The starting design is an antibody Fv modelled against a carrier domain-containing protein.

Target: MTGTANEAARTDRDLREEIELLVETATGRVVTVADLRAADGELDRAGVNSIGYINLMEVLEQRYDAVIDPEADPEHLYSVDSIVRFVRARLAEGGRA

Starting design: VH: QVQLQESGPGLVKPSETLSLTCTVSGFSDRIRDLHWVRQAPGKGLEWLGVIASDGNAYYNTPFTSRLTISVDTSKNQFSLKLSSVTAADTAVYYCARSNLLYFDHWGQGTLVTVSS VL: EIVLTQSPDFQSVTPKEKVTITCRASQSVRNFLHWYQQKPDQSPKLLIKHASTLESGIPSRFSGSGSGTDFTLTINSLEAEDAATYYCQQFRNFPITFGQGTKLEIK

This is the structural model for those sequences.
Amino acid sequence: MTGTANEAARTDRDLREEIELLVETATGRVVTVADLRAADGELDRAGVNSIGYINLMEVLEQRYDAVIDPEADPEHLYSVDSIVRFVRARLAEGGRA
Amino acid sequence: QVQLQESGPGLVKPSETLSLTCTVSGFSDRIRDLHWVRQAPGKGLEWLGVIASDGNAYYNTPFTSRLTISVDTSKNQFSLKLSSVTAADTAVYYCARSNLLYFDHWGQGTLVTVSS
Amino acid sequence: EIVLTQSPDFQSVTPKEKVTITCRASQSVRNFLHWYQQKPDQSPKLLIKHASTLESGIPSRFSGSGSGTDFTLTINSLEAEDAATYYCQQFRNFPITFGQGTKLEIK
């Protein structure tokens, strides 16, 4: 039994919904899940500002040990889907011992 | 292309309120935050605060009691008011746009002198 | 508050030399560290974003490196127009802070 297998089996939909809620919380609900979905997951278009991004980056680091690196993939700062891919890669990586 | 221009009086008397406007042209849908930064003559850069287009503002700790930053998105205008000024507030004042994490556009700056 | 300390405060340099400026953060800013050039009576100009990414239109003689707490701006083969004051800036946490600046003058 491995925790890595269980984490990899978690669907992208489940992780996406979790990250959408984290964005909503990080912005103090100024940007809602509905706003994100109307913006096709694009954080800037949905109205996330630099305060919201700072809070989100802190939450992602604390929850997933996922340090956002815009240089490695600039899209990490701009879309829910890119954050999902980044976090999923970190969860798979962290399952290795 | 985004352009930023500060305007306001160049001379303010001690104890009065410094009032500046930043006019933004070429505004894009990616501008979310406008910052004010100042630089005393011969000194370094000092961040004053930020306002998002939704009206939420954050101020650097020394200024929380004296500083108000506001926005009128219908006019693409941002304002700074700093009350109870002293000679220590003499500086060039810049408005600047952040692209989330860094300042990619700066205004030309306007010198404000606080003097009797 | 994250304090950024630059070194040196001032350096007199000869054209064509390699120049190195350092910025040390009081706590990790990961790669959220940016470099600006400011010439006399001008606004700051972005050079390097996210520690090492060169801004469009900036000459390739400029480069940045580092992560976490220790960062370096390098000017490879200095040119006369590079005489300016250079600032590092972090936006990992509020308040946003700048280094105290490094002034480069041409000998």
């Amino acid at each position: 039994m491995t925790g890595t297998a269980n984490e990899a089996a978690r669907t992208d939909r489940d992780l996406r919904e979790e990250i959408e809620l984290l964005v909503e919380t990080a912005t103090g609900r100024v940007v809602t899940v509905a706003d994100l979905r109307a913006a096709d997951g694009e954080l800037d278009r949905a109205g996330v500002n630099s305060i919201g991004y700072i809070n989100l980056m802190e939450v992602l680091e604390q929850r997933y040990d996922a340090v956002i690196d815009p240089e490695a993939d600039p899209e990490h700062l701009y879309s829910v889907d890119s954050i999902v891919r980044f976090v999923r890669a970190r969860l798979a990586e962290g399952g290795r011992a | 292309q985004v352009q930023l221009q500060e305007s306001g009086p160049g001379l303010v008397k001690p104890s009065e309120t410094l009032s500046l406007t930043c006019t933004v042209s070429g505004f894009s849908d990616r501008i979310r935050d406008l910052h004010w930064v100042r630089q005393a003559p011969g000194k370094g850069l000092e961040w004053l605060g930020v306002i998002a287009s939704d009206g939420n503002a954050y101020y650097n700790t020394p200024f929380t009691s004296r500083l108000t930053i506001s926005v009128d998105t219908s006019k693409n205008q941002f304002s700074l008011k700093l009350s109870s000024v002293t000679a220590a507030d003499t500086a060039v004042y810049y408005c600047a746009r952040s692209n989330l994490l860094y300042f990619d556009h700066w205004g030309q700056g306007t010198l404000v002198t606080v003097s009797s | 508050e994250i304090v950024l300390t630059q070194s040196p405060d001032f350096q007199s340099v000869t054209p064509k030399e390699k120049v190195t400026i350092t910025c040390r953060a009081s706590q990790s800013v990961r790669n959220f560290l940016h470099w600006y050039q400011q010439k006399p009576d001008q606004s700051p100009k972005l050079l390097i974003k996210h520690a090492s990414t060169l801004e469009s239109g900036i000459p390739s003689r400029f480069s940045g490196s580092g992560s976490g707490t220790d960062f370096t701006l390098t000017i490879n083969s200095l040119e006369a127009e590079d005489a300016a004051t250079y600032y590092c800036q972090q936006f990992r946490n509020f308040p946003i802070t700048f280094g105290q600046g490094t002034k480069l003058e041409i000998k």

Numbering is sequential along each chain. The heavy chain sits over target Asp44 and the stretch from Gly47 to Ile51, with heavy-chain Leu100 against target Tyr53 and Tyr78. The light chain covers the target helix bearing Ile54, Met57 and Glu61, and the loop around Asp69 and Pro70.

All structures and outcomes here are computed predictions, with nothing measured in a lab. Each trial is compared with the baseline, the best design up to that point.

## Trial 1

Heavy-chain Arg32→Lys / light-chain Phe94→Tyr alters an arginine salt-bridged to target Asp44 and a ring resting on target Ile51. The variant underperforms in silico. It has no reliable pose, so neither substitution can be singled out.

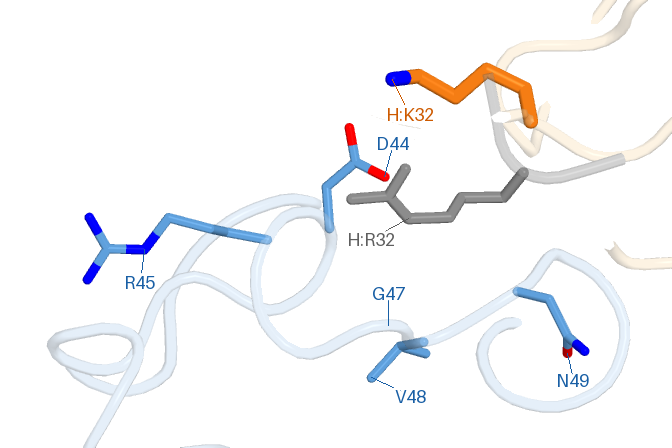
Heavy-chain Arg32→Lys laid onto the baseline pose, with the old side chain gray, the new one orange, and target residues including Asp44 and Asn49 blue. In every panel, a dashed line is a polar contact in that particular model; a bond that most other predictions lack is treated as absent in the text.

## Trial 2

Heavy-chain Asp33→Gly / Leu100→Lys replaces an aspartate hydrogen-bonded to target Ser50 and the leucine against target Tyr53 and Tyr78. Predicted binding is much worse, and the placement is uncertain. Lost hydrogen bonds or a charge in a hydrophobic patch could be responsible.

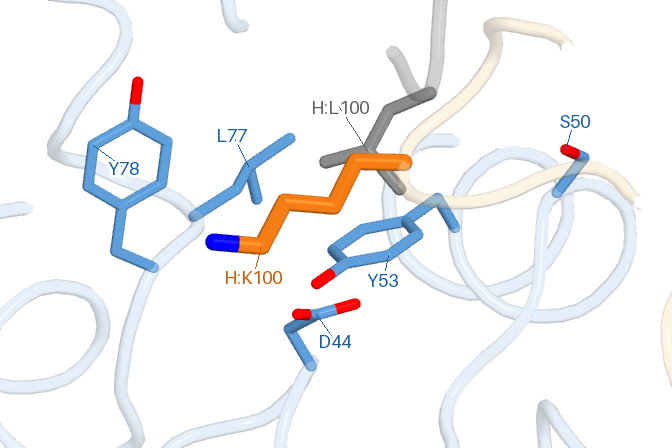
Heavy-chain Leu100→Lys beside target Tyr53 and Tyr78.

## Trial 3

In heavy-chain Val50→Ala / light-chain Arg92→Glu, the old valine grazes target Ile51 and the arginine pairs with target Glu61. This is expected to be a weaker binder. No clear pose emerges, but target Glu58 and Glu61 may repel the new glutamate.

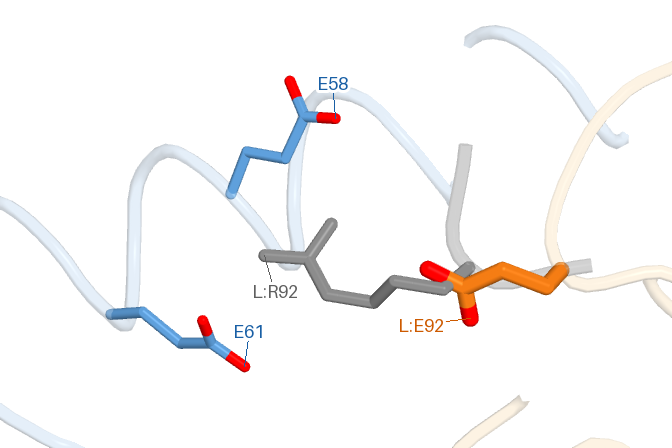
Light-chain Arg92→Glu near target Glu58 and Glu61.

## Trial 4

Heavy-chain Tyr58→Ile / light-chain Asn31→Ser changes a tyrosine lying on target Ile51 and an asparagine hydrogen-bonded to target Asp69. The variant is predicted to bind much better and becomes the baseline.

The isoleucine stays against target Ile51, while the serine hydrogen-bonds to target Asp69 and the backbone of Glu71. Heavy-chain Ser53 gains a hydrogen bond to target Asn49, and heavy-chain Leu101 meets target Ser50 and Ile54, though light-chain Arg92 loses its salt bridge. Smaller side chains may let the Fv settle closer, but their separate contributions are unknown.

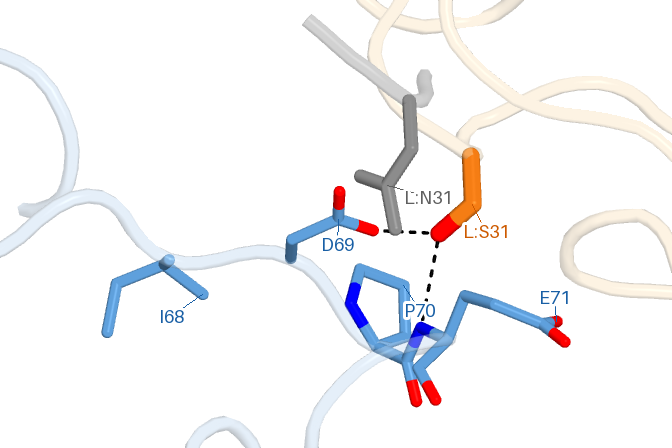
Light-chain Asn31→Ser beside target Asp69 and Glu71.

## Trial 5

Heavy-chain Arg32→Trp / Asp33→Asn changes the charged partners of target Asp44 and Ser50. The pair is predicted to be very harmful, leaving no dependable pose. Tryptophan cannot form the salt bridge, and neutral asparagine may accept hydrogen bonds less well than aspartate.

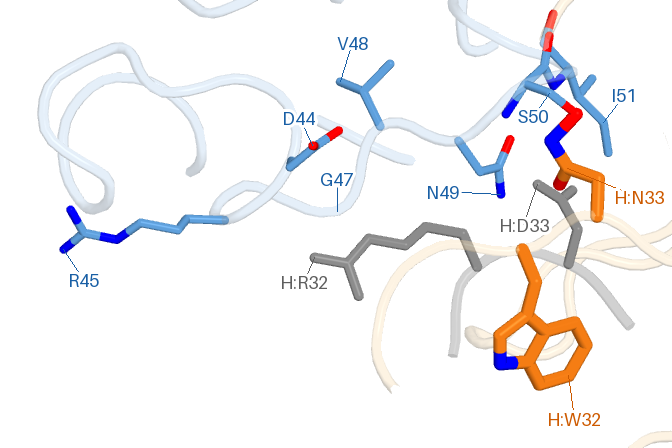
Heavy-chain Arg32→Trp / Asp33→Asn with target Asp44, Asn49 and Ser50.

## Trial 6

Heavy-chain Asp33→His / light-chain His50→Glu replaces the aspartate at target Ser50 and a histidine against target Pro70. The variant underperforms by a wide margin in silico. Its pose is unresolved, though histidine may fit the aspartate's site poorly, and the glutamate would lie near an acidic target loop.

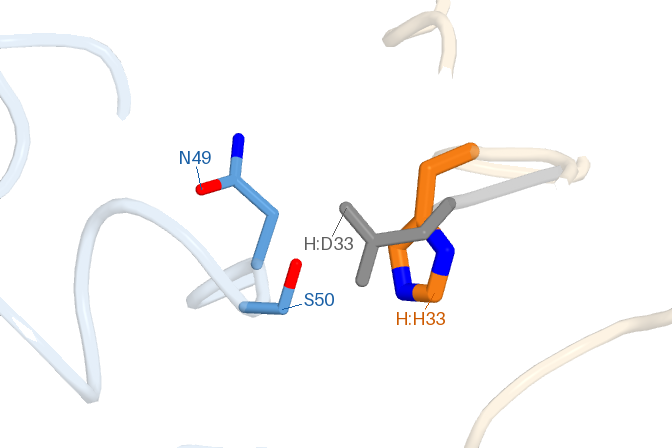
Heavy-chain Asp33→His laid onto the baseline pose, by target Asn49 and Ser50.

## Trial 7

Heavy-chain Ala52→Glu / Asn99→Asp alters an alanine touching target Asn49 and an asparagine just reaching target Asp44. A much weaker binder is expected. With no trustworthy pose, crowding at target Asn49 and repulsion from Asp44 remain only plausible causes.

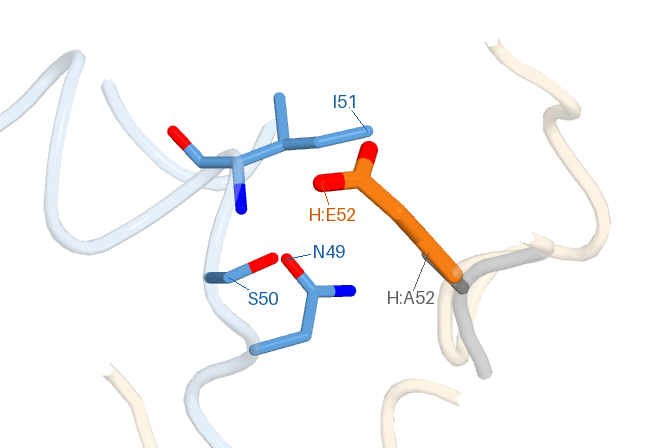
Heavy-chain Ala52→Glu laid onto the baseline pose, near target Asn49, Ser50 and Ile51.

## Trial 8

Heavy-chain Asp54→Thr / light-chain Phe32→Leu changes an aspartate against target Val30 and a ring spanning target Met57 and Pro70. The design is predicted to bind worse. Threonine keeps its contact, but leucine loses target Pro70, and heavy-chain Ala52 and Ser53 leave target Asn49. Leucine may be too small to bridge helix and loop.

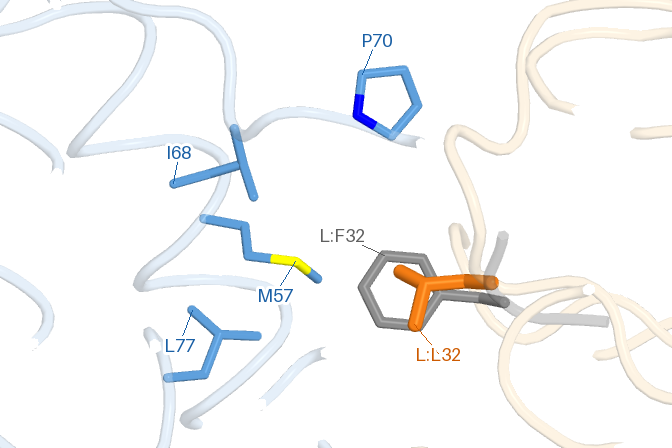
Light-chain Phe32→Leu with target Met57 and Pro70.

## Trial 9

Heavy-chain Arg32→Tyr / light-chain Phe32→Tyr replaces the partner of target Asp44 and the ring on target Met57 and Pro70. In silico, it greatly underperforms. The heavy-chain tyrosine finds no stable contact, and the light-chain one touches target Met57 and Leu77. Losing the charge at heavy-chain position 32 is a likely cost, even though heavy-chain Arg30 now pairs with target Asp44.

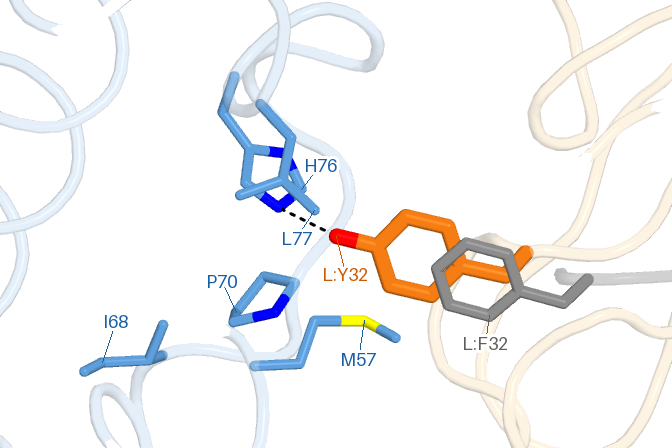
Light-chain Phe32→Tyr among target Met57, Pro70 and Leu77.

## Trial 10

In heavy-chain Ser53→Tyr / light-chain Phe91→Leu, the old serine hydrogen-bonds to target Asn49 and the phenylalanine covers target Ser50 and Ile54. The combination is predicted to be harmful. Tyrosine makes no lasting contact, and the new leucine keeps only target Ile54. Heavy-chain Leu101 also leaves target Ser50 and Ile54, suggesting a looser centre despite gains elsewhere.

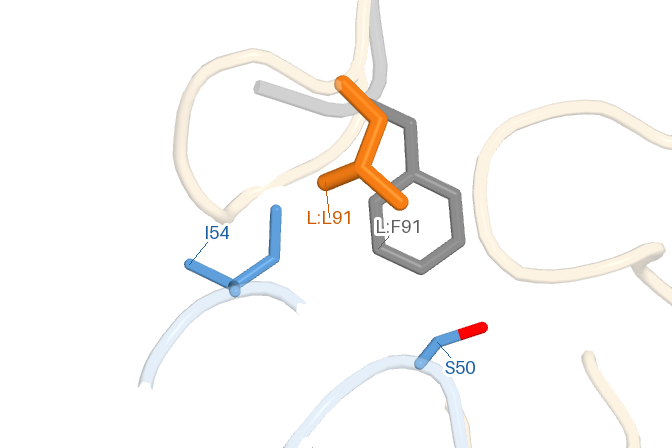
Light-chain Phe91→Leu by target Ser50 and Ile54.

## Trial 11

Light-chain Ser31→Phe / Ser52→His replaces serines that between them hydrogen-bond to target Asp69 and Glu71. Weaker binding is expected. The phenylalanine rests on target Pro70, which light-chain Phe32 and His50 no longer touch, and the new histidine has no consistent partner. Small hydroxyl side chains probably suit this acidic loop better.

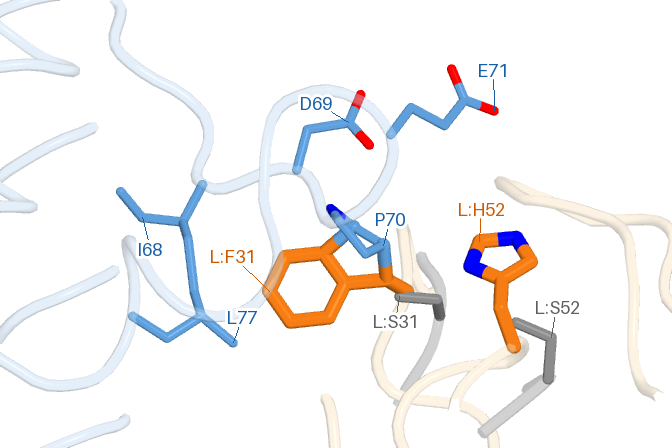
Light-chain Ser31→Phe / Ser52→His with target Asp69, Pro70 and Glu71.

## Trial 12

Heavy-chain Arg32→Gly / Asp33→Gly changes the residues contacting target Asp44, Gly47, Asn49 and Ser50. The variant is predicted to bind far worse and cannot be placed with confidence. Glycines offer no side-chain bonds and may also make the antibody loop too flexible.

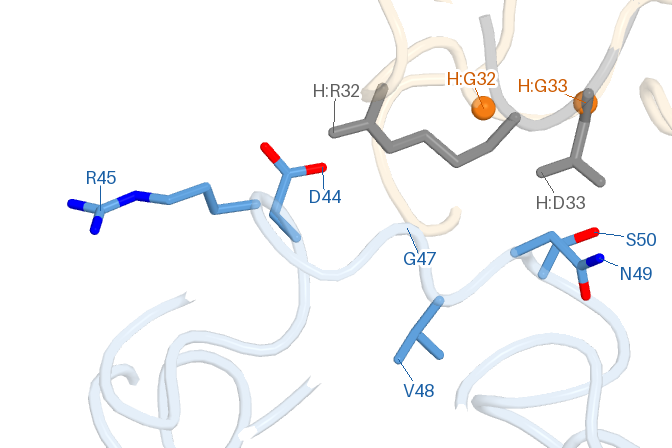
Heavy-chain Arg32→Gly / Asp33→Gly laid onto the baseline pose, near target Asp44, Asn49 and Ser50.

## Trial 13

Heavy-chain Asn99→Gln / light-chain Phe91→Val alters the asparagine skimming target Asp44 and the ring on target Ser50 and Ile54. It underperforms the baseline in silico. Glutamine likewise only skims target Asp44, and valine merely brushes target Ile54 and Met57. As in trial 10, a smaller side chain may underfill the ring's space.

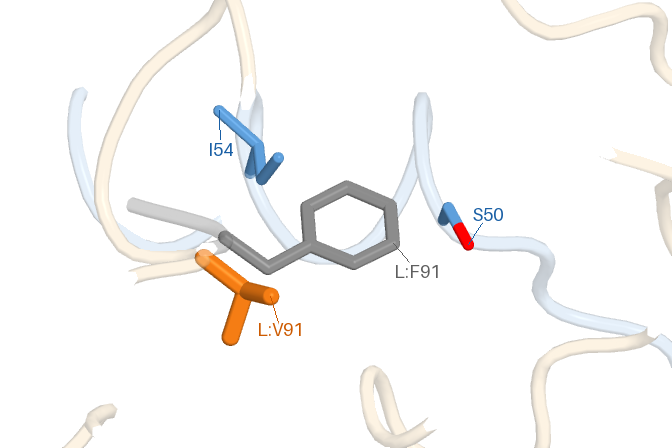
Light-chain Phe91→Val near target Ser50 and Ile54.

## Trial 14

Heavy-chain Arg30→Gly / Ser98→Phe replaces an arginine with no persistent target contact and a serine lightly touching target Ser50. The result is expected to be a far weaker binder. Phenylalanine presses against target Ser50, while heavy-chain Asp33 and Leu101 lose their packing there. The ring may displace these neighbours, though the glycine could also unsettle its own loop.

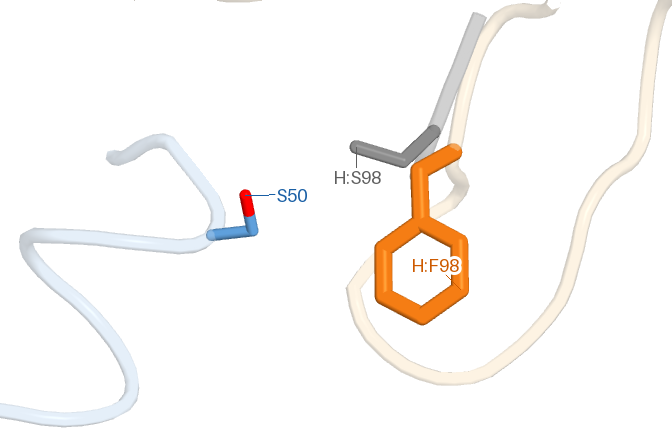
Heavy-chain Ser98→Phe beside target Ser50.

## Trial 15

Heavy-chain Arg32→Lys / Asn99→Lys changes the arginine salt-bridged to target Asp44 and the asparagine grazing it. The variant outperforms in silico and is carried forward as the baseline.

Heavy-chain Lys32 keeps the salt bridge and lies along target Gly47, Val48 and Asn49, while heavy-chain Lys99 rests against target Asp44. Heavy-chain Ser53 loses its hydrogen bond, and light-chain Phe91 leaves target Ile54. Added positive charge by the target aspartate plausibly outweighs these losses, although neither lysine is tested alone.

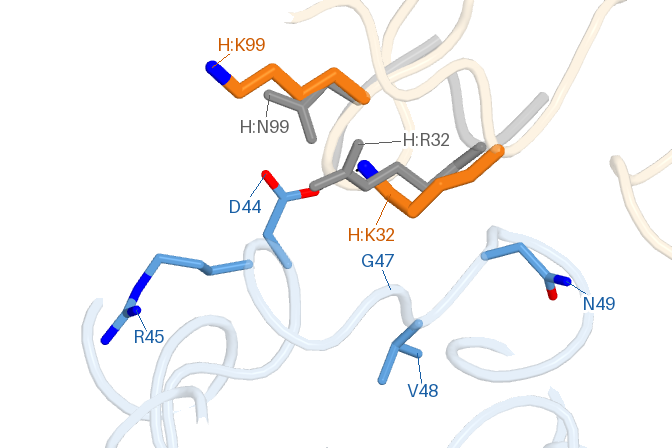
Heavy-chain Arg32→Lys / Asn99→Lys with target Asp44, Gly47, Val48 and Asn49.

## Trial 16

In light-chain Arg30→Ser / Phe94→Leu, the old arginine contacts target Glu61, Val67 and Ile68, and the phenylalanine covers target Ser50, Ile51 and Ile54. The pair is predicted to be harmless but no real improvement, so the baseline stays. Serine keeps the hydrogen bond to the target Ile68 backbone, while leucine has no settled contact. New packing, including light-chain Phe32 on target Ile68 and light-chain Arg92 on target Met57, may compensate.

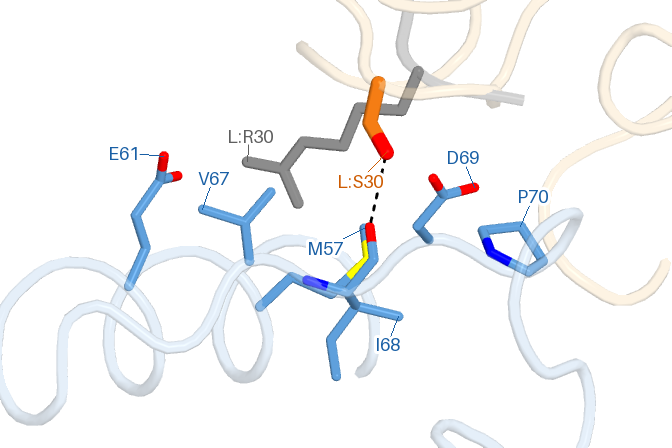
Light-chain Arg30→Ser near target Glu61, Val67 and Ile68.

## Trial 17

Light-chain Ser31→Phe / Phe32→Thr replaces the serine bonded to target Asp69 and Glu71 and the ring against target Met57, Pro70 and Leu77. Binding is predicted to be worse. The pose shifts, with the new phenylalanine meeting target Ile68, Pro70, His76 and Leu77 and the threonine making no regular contact. This packing apparently cannot replace the hydrogen bonds and the original ring.

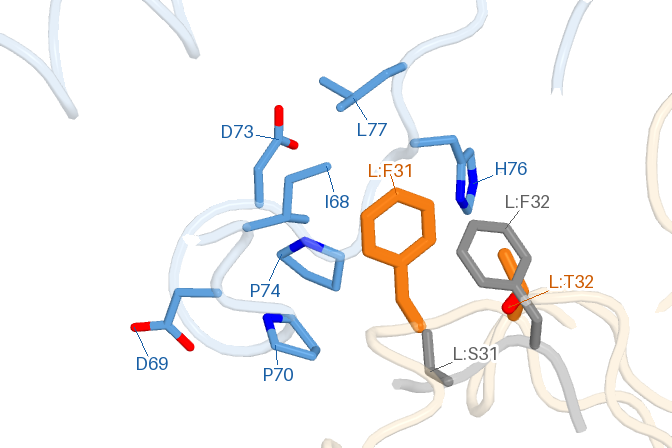
Light-chain Ser31→Phe / Phe32→Thr with target Ile68, Pro70, His76 and Leu77.

## The best design and what the target favors

Best design: VH: QVQLQESGPGLVKPSETLSLTCTVSGFSDRIKDLHWVRQAPGKGLEWLGVIASDGNAIYNTPFTSRLTISVDTSKNQFSLKLSSVTAADTAVYYCARSKLLYFDHWGQGTLVTVSS VL: EIVLTQSPDFQSVTPKEKVTITCRASQSVRSFLHWYQQKPDQSPKLLIKHASTLESGIPSRFSGSGSGTDFTLTINSLEAEDAATYYCQQFRNFPITFGQGTKLEIK

It carries heavy-chain Arg32→Lys / Tyr58→Ile / Asn99→Lys and light-chain Asn31→Ser, from trials 4 and 15. It is predicted to bind much better than the start, with moderate confidence in the modelled interface.

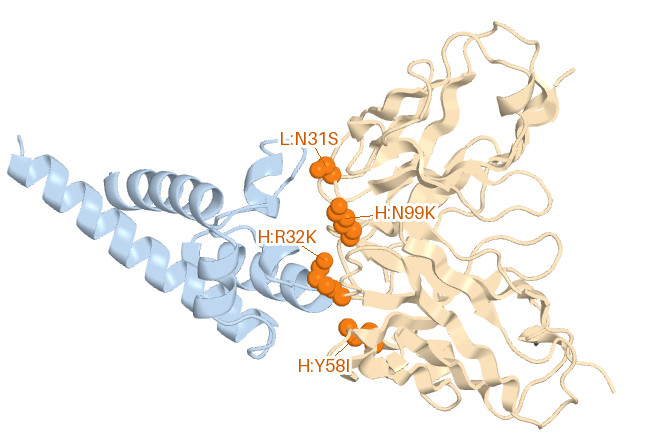
The whole final complex, with the target pale blue, the binder pale orange and side chains that differ from the start as orange spheres.

Because all substitutions come in pairs, preferences at single positions are inferences. On the heavy chain, the predictions favor positive charge facing target Asp44, from lysine or arginine at position 32 and lysine at 99. They also favor keeping heavy-chain Asp33 hydrogen-bonded to target Ser50, since every variant replacing it fares much worse. Aliphatic heavy-chain Ile58, Leu100 and Leu101 cover the hydrophobic surface of target Ile51, Tyr53, Ile54, Met57 and Tyr78.

On the light chain, the predictions favor serines at 31 and 52 for hydrogen bonding to the target's Asp69–Glu71 loop, and phenylalanines at 32 and 91 against the helix. Light-chain Arg30 and Phe94 appear more forgiving, at least when changed together to serine and leucine.

The predictions argue against new acidic residues near target Asp44, Glu61 or the acidic loop, against bulky replacements for the serines facing that loop or target Asn49 and Ser50, and against shrinking the rings at light-chain positions 32 and 91.